Swaps in a minibinder against a tetratricopeptide repeat protein

The target is a tetratricopeptide repeat protein from Methanomicrobiales, and the sequence shown may be one domain of it.

Target sequence: MQKKIMSISPDAQYFFRLALDAEAGENPQSVLEYFDRAIAMEPAYASAWNEKANFLDQMGELDMALVCYDRALTIDPNAAEAWFNKGLTLKKMGRDEDAVSCINRGIELAIG

Starting design, an 80-residue minibinder and the first reference: MSEEELARARRAARLLSRKLVEFLRDSEPEVVRRELALIERGFPDEAFEEFLDQLEERAGSASEVLREIAREVRERLRRR

Modelled complex:
């Protein structure tokens, strides 16, 4: 199956790009606003959910990061990256067996 | 095994080494060995060796235990 974002609106992609740029730049307080705008325009934007979760994890908001990873994985259950990221967040929370389960799912998807 | 299949396995090995280093670096040795065994079963030897090489390199000096385990597994792999 071709991974295609033809169904993702250009405006949603624009705000997604702004969020990534804000994360890399000197405007970190805008990051969540831009991710939320992209998601409001395209709720099935799996990449936006995953990157929002990564940012939340970096900010120490681990429970909210898990919610966002789960939304990304509901949209795209074969996203090995999201499984790995969720696993790392779970490990930070001390949920080691749940973390291993996510990591193993990511390994399975990456191998093949 | 075809050249194309091996190339795909090597690409997956490089992805795994990049994505798993943080998880493995912070894991107990028993967990590390279990996960390495799982990955070994999923790859041809050439790809698994590349995974170990990349893992050791990415672990750096900050995780000597992970590097030692990866070296021991690589040495065992090369002796068989």
């Amino acid at each position: 199956m071709q991974k295609k974002i033809m169904s993702i609106s250009p405006d949603a992609q624009y705000f997604f790009r702004l969020a990534l740029d804000a994360e890399a730049g000197e405007n970190p307080q805008s990051v969540l606003e831009y991710f939320d705008r992209a998601i409001a325009m395209e709720p099935a934007y799996a990449s936006a959910w995953n990157e929002k979760a990564n940012f939340l994890d970096q900010m120490g908001e681990l429970d909210m990061a898990l919610v966002c990873y789960d939304r990304a994985l509901t949209i795209d259950p074969n996203a090995a990256e999201a499984w790995f990221n969720k696993g790392l967040t779970l490990k930070k929370m001390g949920r080691d067996e749940d973390a291993v389960s996510c990591i193993n799912r990511g390994i399975e998807l990456a191998i093949g | 095994m075809s050249e194309e299949e091996l190339a795909r396995a090597r690409r997956a090995a490089r992805l795994l080494s990049r994505k798993l280093v943080e998880f493995l670096r912070d894991s107990e040795p028993e967990v590390v060995r279990r996960e390495l065994a799982l990955i070994e079963r999923g790859f041809p030897d050439e790809a698994f060796e590349e995974f170990l090489d990349q893992l050791e390199e990415r672990a750096g000096s900050a995780s000597e235990v992970l590097r030692e385990i990866a070296r021991e597994v690589r040495e065992r792999l090369r002796r068989r």

The structures here are modelled, and every effect on binding is a computed judgement, drawn from how a structure prediction model scored the interface, not a laboratory measurement.

1. The first design makes two swaps in the reference, L16Y in helix 1 and R34T in helix 3. It brings a large predicted loss, so the reference stays as it is. In the reference, L16 sits against the target's F84, I107 and A110. Y16 keeps F84 and A110 and adds A80, but gives up I107. R34 only grazes V100, and T34 makes no lasting contact. The binder's D26 also loses its backbone H-bond to the target's K91. The larger, more polar tyrosine may fit this greasy patch less well, though the pair doesn't show which swap does the harm.

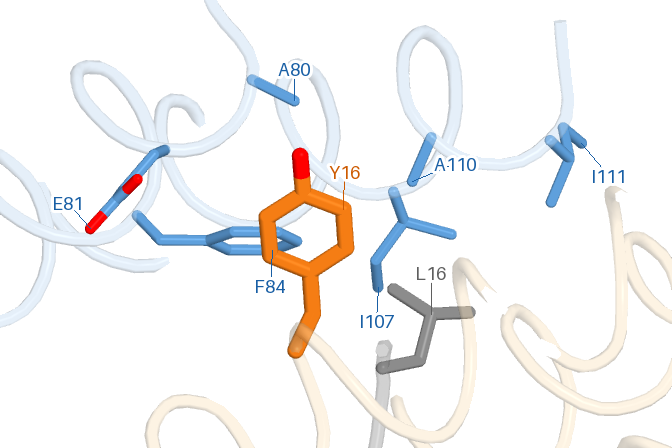
L16Y on the binder, with the old side chain gray, the new one orange and the target's residues, including F84, I107 and A110, blue. In every panel, a dashed line is a polar contact in that particular model; only those that persist from model to model count as bonds in the text.

2. The next design carries K19R/F23Y, both in helix 2, and is predicted to be neutral; the reference is kept. K19 lies along the target's E81 and F84 and forms a salt bridge with E81. R19 does the same and adds an H-bond to N85. F23 fills a pocket lined by L88, K91, V100 and I103, and Y23 holds all of these but V100. Both swaps preserve the character of the side chain, positive at 19 and aromatic at 23, which probably explains the small effect.

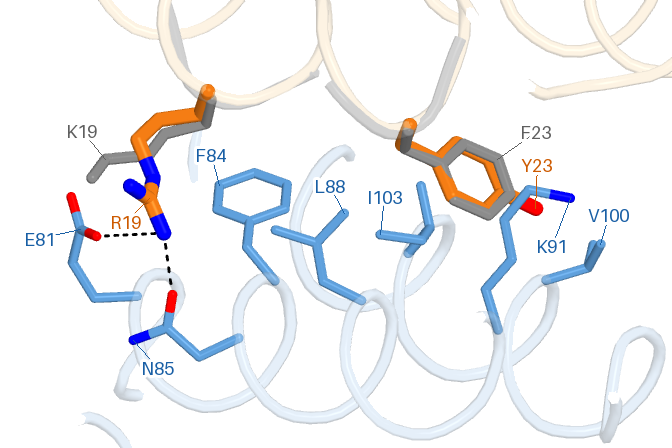
K19R and F23Y on the binder, beside the target's E81, N85, L88 and V100.

3. E35Q, in helix 3, is predicted to be deleterious, and the reference doesn't change. E35 makes only light contact with the target's V100, I103, N104 and I107. Q35 gains an H-bond to N104, while L20, a neighbor across the binder, loses its contact with I103. One added polar contact apparently doesn't repay what is lost in a mostly greasy setting.

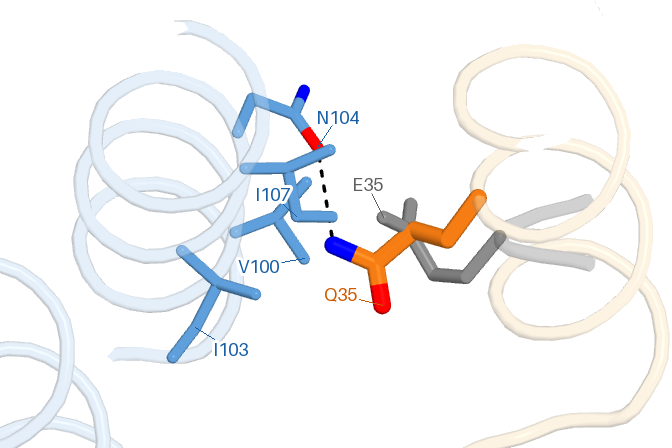
E35Q on the binder, facing the target's V100, I103, N104 and I107.

4. L20D/F23Y changes two helix 2 positions, and predicted affinity falls steeply. The reference stands. L20 normally nestles among the target's F84, I103 and I107, with F23 alongside. The model can't place this variant reliably, so its new contacts are unknown. F23Y was neutral beside K19R, which casts suspicion on L20D: a negative charge is a poor match for three greasy residues. Still, L20D is not tested alone here.

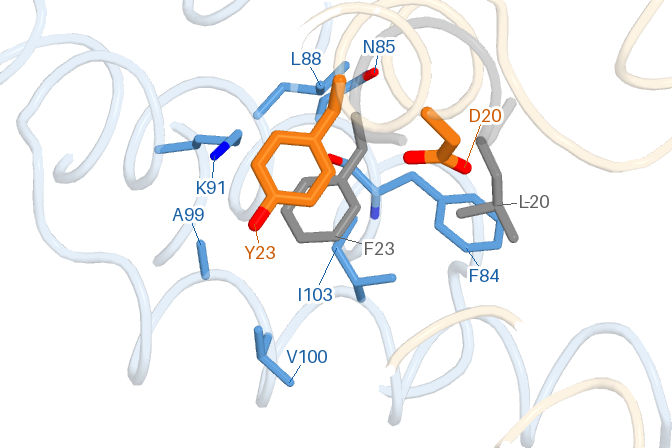
L20D and F23Y laid onto the reference pose, near the target's F84, L88, I103 and V100.

5. L16M/E35D pairs a helix 1 swap with a helix 3 swap, and the result is a large predicted loss. The reference is retained. L16 starts against F84, I107 and A110 of the target, while E35 lightly touches V100, I103, N104 and I107. With no trustworthy pose for the variant, the contacts can't explain the drop. Methionine is greasy too, so polarity alone would not account for any harm at 16.

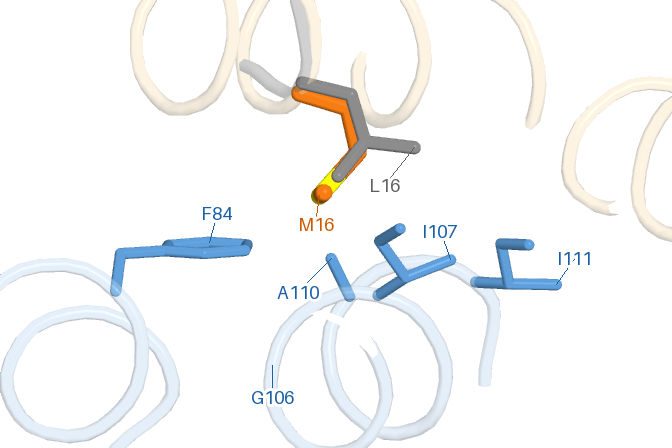
L16M laid onto the reference pose, by the target's F84, I107, A110 and I111.

6. L38K, in helix 3, lowers predicted affinity, and the reference remains. L38 rests against the target's N104 and I107. K38 loses I107 and merely brushes N104. A charged lysine would be expected to give up the greasy contact that leucine makes with I107.

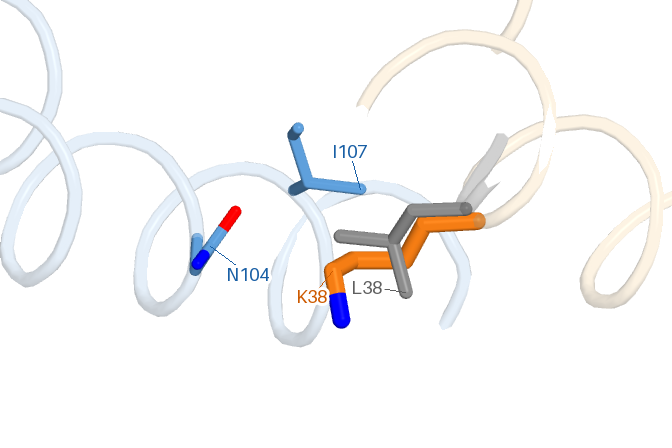
L38K on the binder, opposite the target's N104 and I107.

7. S27Y sits in the loop after helix 2, and it comes with a large predicted loss; the reference is unchanged. S27 lightly touches the target's K91, and Y27 lies firmly against it. Other contacts appear too: L15 reaches F84, K19 H-bonds to N85, and F23 meets A99. In exchange, L20 loses F84 and I103, and D26 loses its backbone H-bond to K91. The bulk of tyrosine probably disturbs neighbors that matter more than the contact it gains.

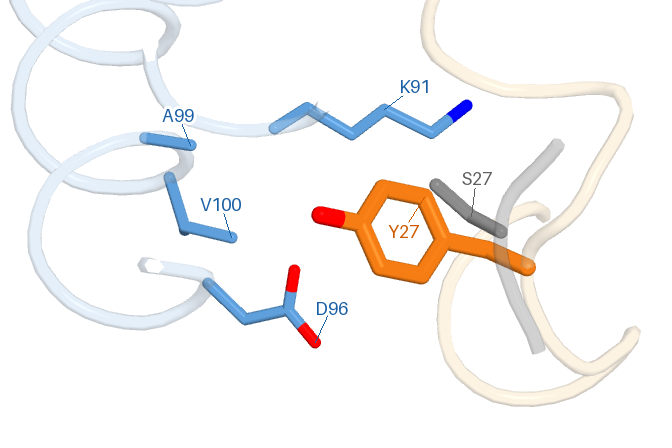
S27Y on the binder, near the target's K91, D96, A99 and V100.

8. F43A, in the loop after helix 3, is predicted to be strongly deleterious, so the reference holds. F43 covers the target's I111. The model finds no dependable position for the alanine variant, but alanine is far smaller than phenylalanine and would be expected to leave much of that greasy contact unfilled.

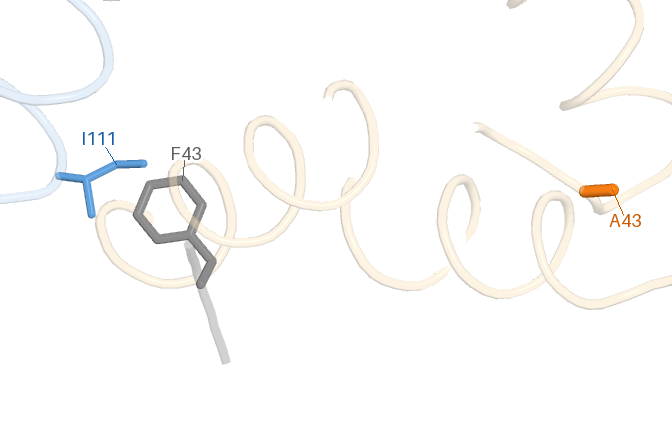
F43A laid onto the reference pose, beside the target's I111.

9. E35D, now without a partner, gives a predicted loss, and the reference stays. D35 forms a salt bridge with the target's K91, but the whole binder shifts. L16 loses A110, L20 loses I103 and I107, and R34 comes near K91, which has the same charge. A9 gains I111 and L15 gains E81. The new salt bridge seems not to make up for the lost greasy contacts. The loss is smaller than with L16M/E35D, which hints that L16M is harmful as well.

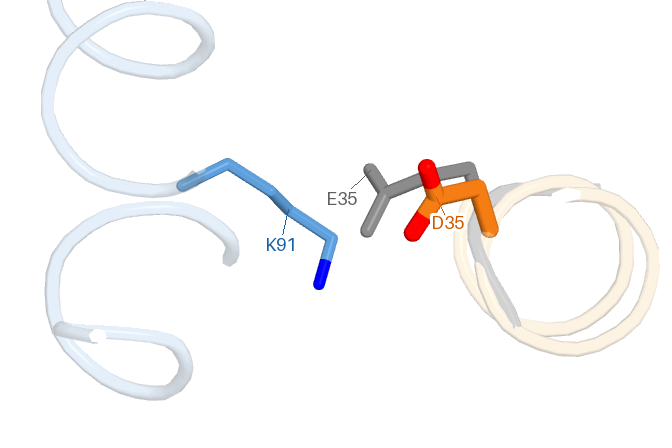
E35D on the binder, with the old binder laid onto the new pose, beside the target's K91.

10. K19Y/L38W swaps one residue in helix 2 and one in helix 3, and predicted affinity drops by a large margin. The reference is not replaced. Y19 still lies against the target's E81 and F84, but the salt bridge with E81 is gone. W38 keeps N104 and I107 and adds E108. Elsewhere, L20 loses I103 and D26 loses its backbone H-bond to K91. Losing the positive charge at 19 is a likely contributor, since K19R kept it and was part of a neutral pair, but L38W can't be cleared.

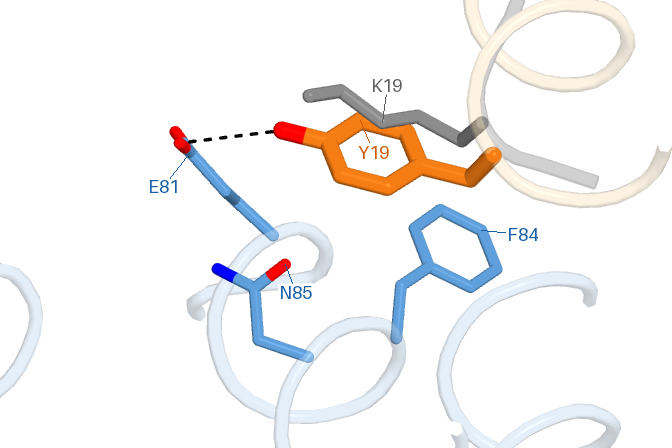
K19Y on the binder, near the target's E81, F84 and N85.

11. E22D/E35R, in helices 2 and 3, is another large predicted loss, and the reference carries on. E22 sits against the target's L88, and E35 grazes V100, I103, N104 and I107. The variant has no pose firm enough to read contacts from. Arginine at 35 puts a charge beside mostly greasy residues, which may hurt, but the shorter acid at 22 could also play a part.

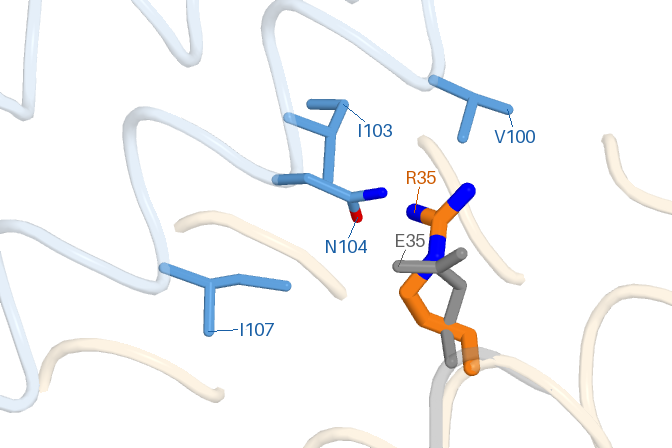
E35R laid onto the reference pose, facing the target's V100, I103, N104 and I107.

12. D26E/S27Y changes the end of helix 2 and the loop residue after it. It is predicted to be strongly deleterious, and the reference is kept. D26 gives the target's K91 a backbone H-bond, and S27 touches the same lysine lightly. No clear pose emerges for the pair. S27Y alone already brought a large loss, so this design says little about D26E.

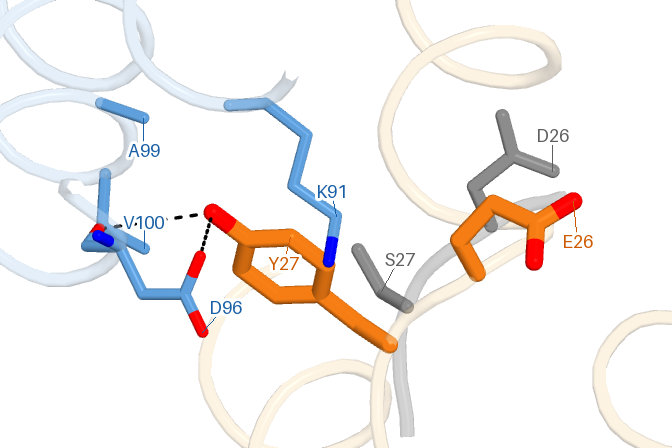
D26E and S27Y on the binder, near the target's K91, D96, A99 and V100.

13. F23V, in helix 2, produces a large predicted loss, leaving the reference in place. F23 touches L88, K91, V100 and I103 on the target. The valine variant can't be placed with confidence, but valine is greasy like phenylalanine, so the likely problem is its smaller size and missing ring.

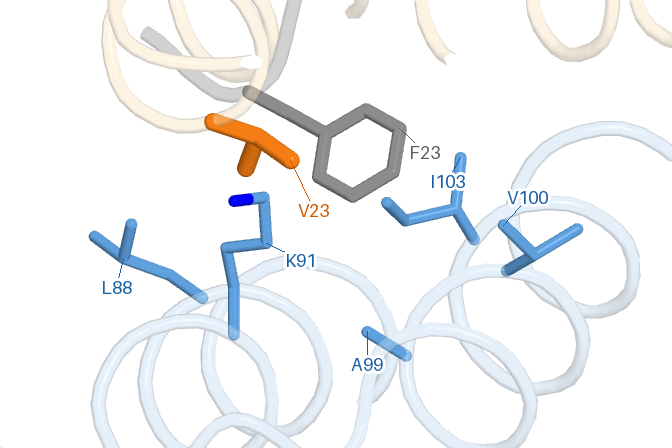
F23V on the binder, by the target's L88, K91, V100 and I103.

14. R14K/E35I, in helices 1 and 3, is a predicted gain, and both swaps are carried into the new reference. I35 settles against the target's I103 and I107, where E35 had only light contact. K14 now touches A110, where R14 had no steady partner. R11 gains contact with I111 and its side chain H-bonds to that residue's backbone, while L15 reaches I107. L16 loses F84, I107 and A110. A greasy side chain at 35 suits its isoleucine neighbors, a plausible source of the gain, but R14K is not separated from it.

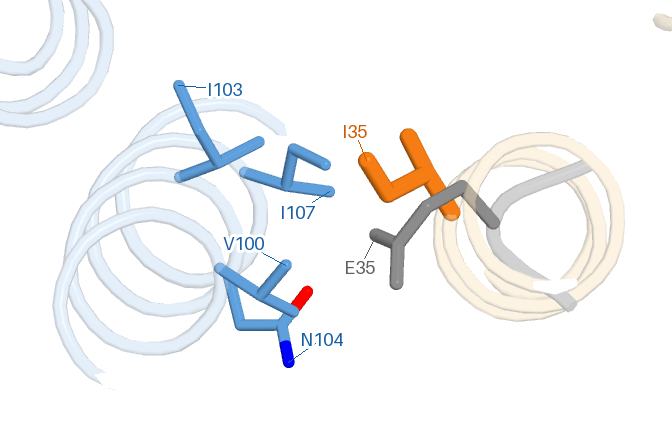
E35I on the binder, with the target's V100, I103, N104 and I107.

15. L38D, tried on the new reference, is predicted to be deleterious, so that reference remains. L38 here touches the target's N104, I107 and E108, and D38 keeps only a faint contact with N104. The pose shifts: L16 regains F84, I107 and A110, while R11 loses I111 and K14 loses A110. As with L38K, a charged side chain seems a poor replacement for leucine beside I107.

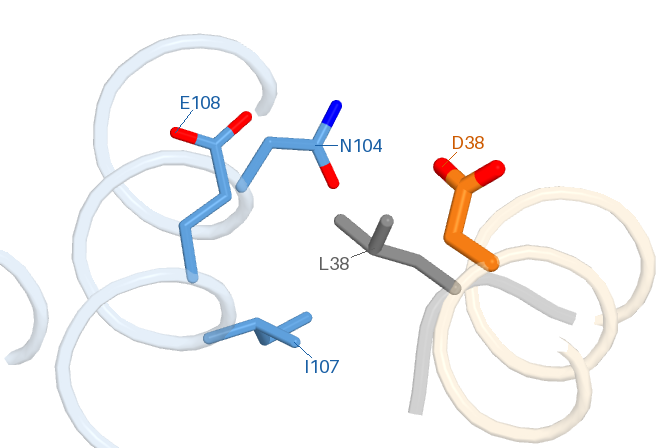
L38D on the binder, opposite the target's N104, I107 and E108.

16. D26T, at the end of helix 2, raises predicted affinity and joins R14K/E35I in the reference. The backbone H-bond from position 26 to the target's K91 survives, and T26 adds a second H-bond to K91 through its side chain. A small, uncharged polar side chain appears to serve this spot well, and the negative charge of D26 seems not to be needed.

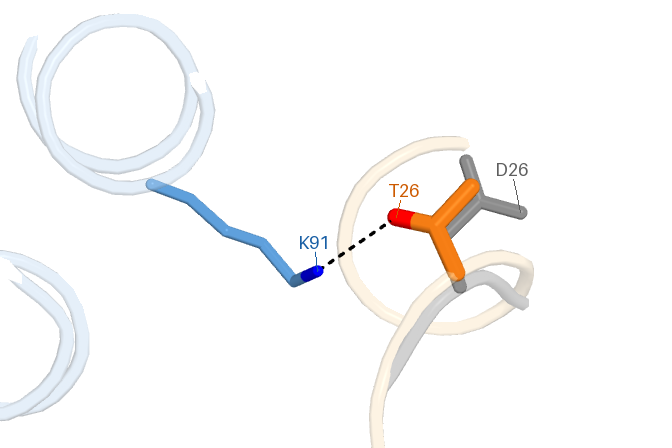
D26T on the binder, beside the target's K91.

17. R11K/R34M, in helices 1 and 3, causes a large predicted loss, and the reference keeps its three swaps. K11 only skims A110 and I111 of the target, where R11 had firm contact with I111. M34 gains K91. The pose moves: K19 exchanges its H-bond to N54 for one to T89, L20 loses I103, and E22 loses L88. Lysine keeps the positive charge at 11, so charge alone doesn't explain the result, and the two swaps are not separated.

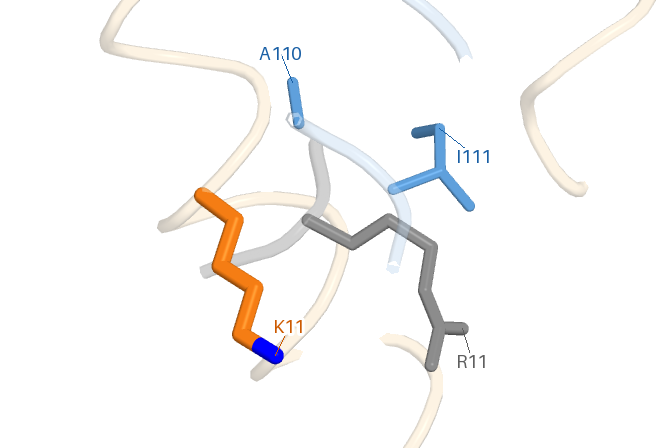
R11K on the binder, near the target's A110 and I111.

The best design overall is therefore the start plus R14K, E35I and D26T, with a large predicted gain over the start.

Final design: MSEEELARARRAAKLLSRKLVEFLRTSEPEVVRRILALIERGFPDEAFEEFLDQLEERAGSASEVLREIAREVRERLRRR

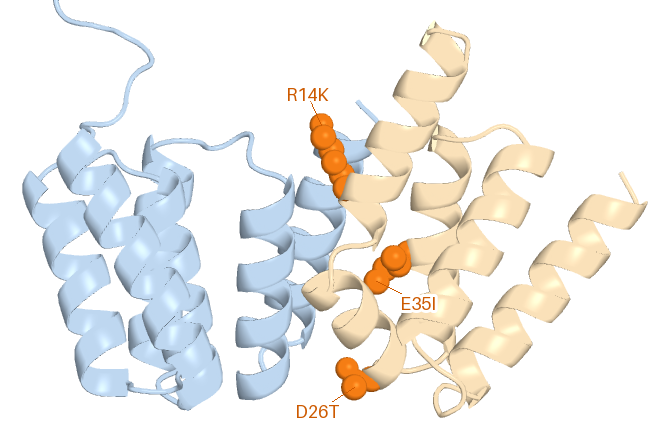
The whole final complex, with the target pale blue, the binder pale orange and the side chains that differ from the start shown as orange spheres.

What this target wants from a binder is, first, a greasy core. The predictions favor F23 against L88, K91, V100 and I103: tyrosine was tolerated beside K19R, but valine was costly. They favor leucine at 38, facing I107, over lysine or aspartate; tryptophan was tried only beside K19Y. L20 is best left greasy, though its one swap came with another. At 35, glutamine and aspartate each lost, while isoleucine was part of a gain. F43 should keep its bulk over I111. L16 is less clear, because the best designs improved even as its contacts faded.

Around that core, the predictions favor a positive side chain at 19, near E81 and N54, and a small polar one at 26, H-bonded to K91. They advise against tyrosine at 27. R11 is worth keeping for I111, with some doubt, since its only swap was paired. The broader caution is that a new H-bond or salt bridge did not pay when greasy contacts were lost with it.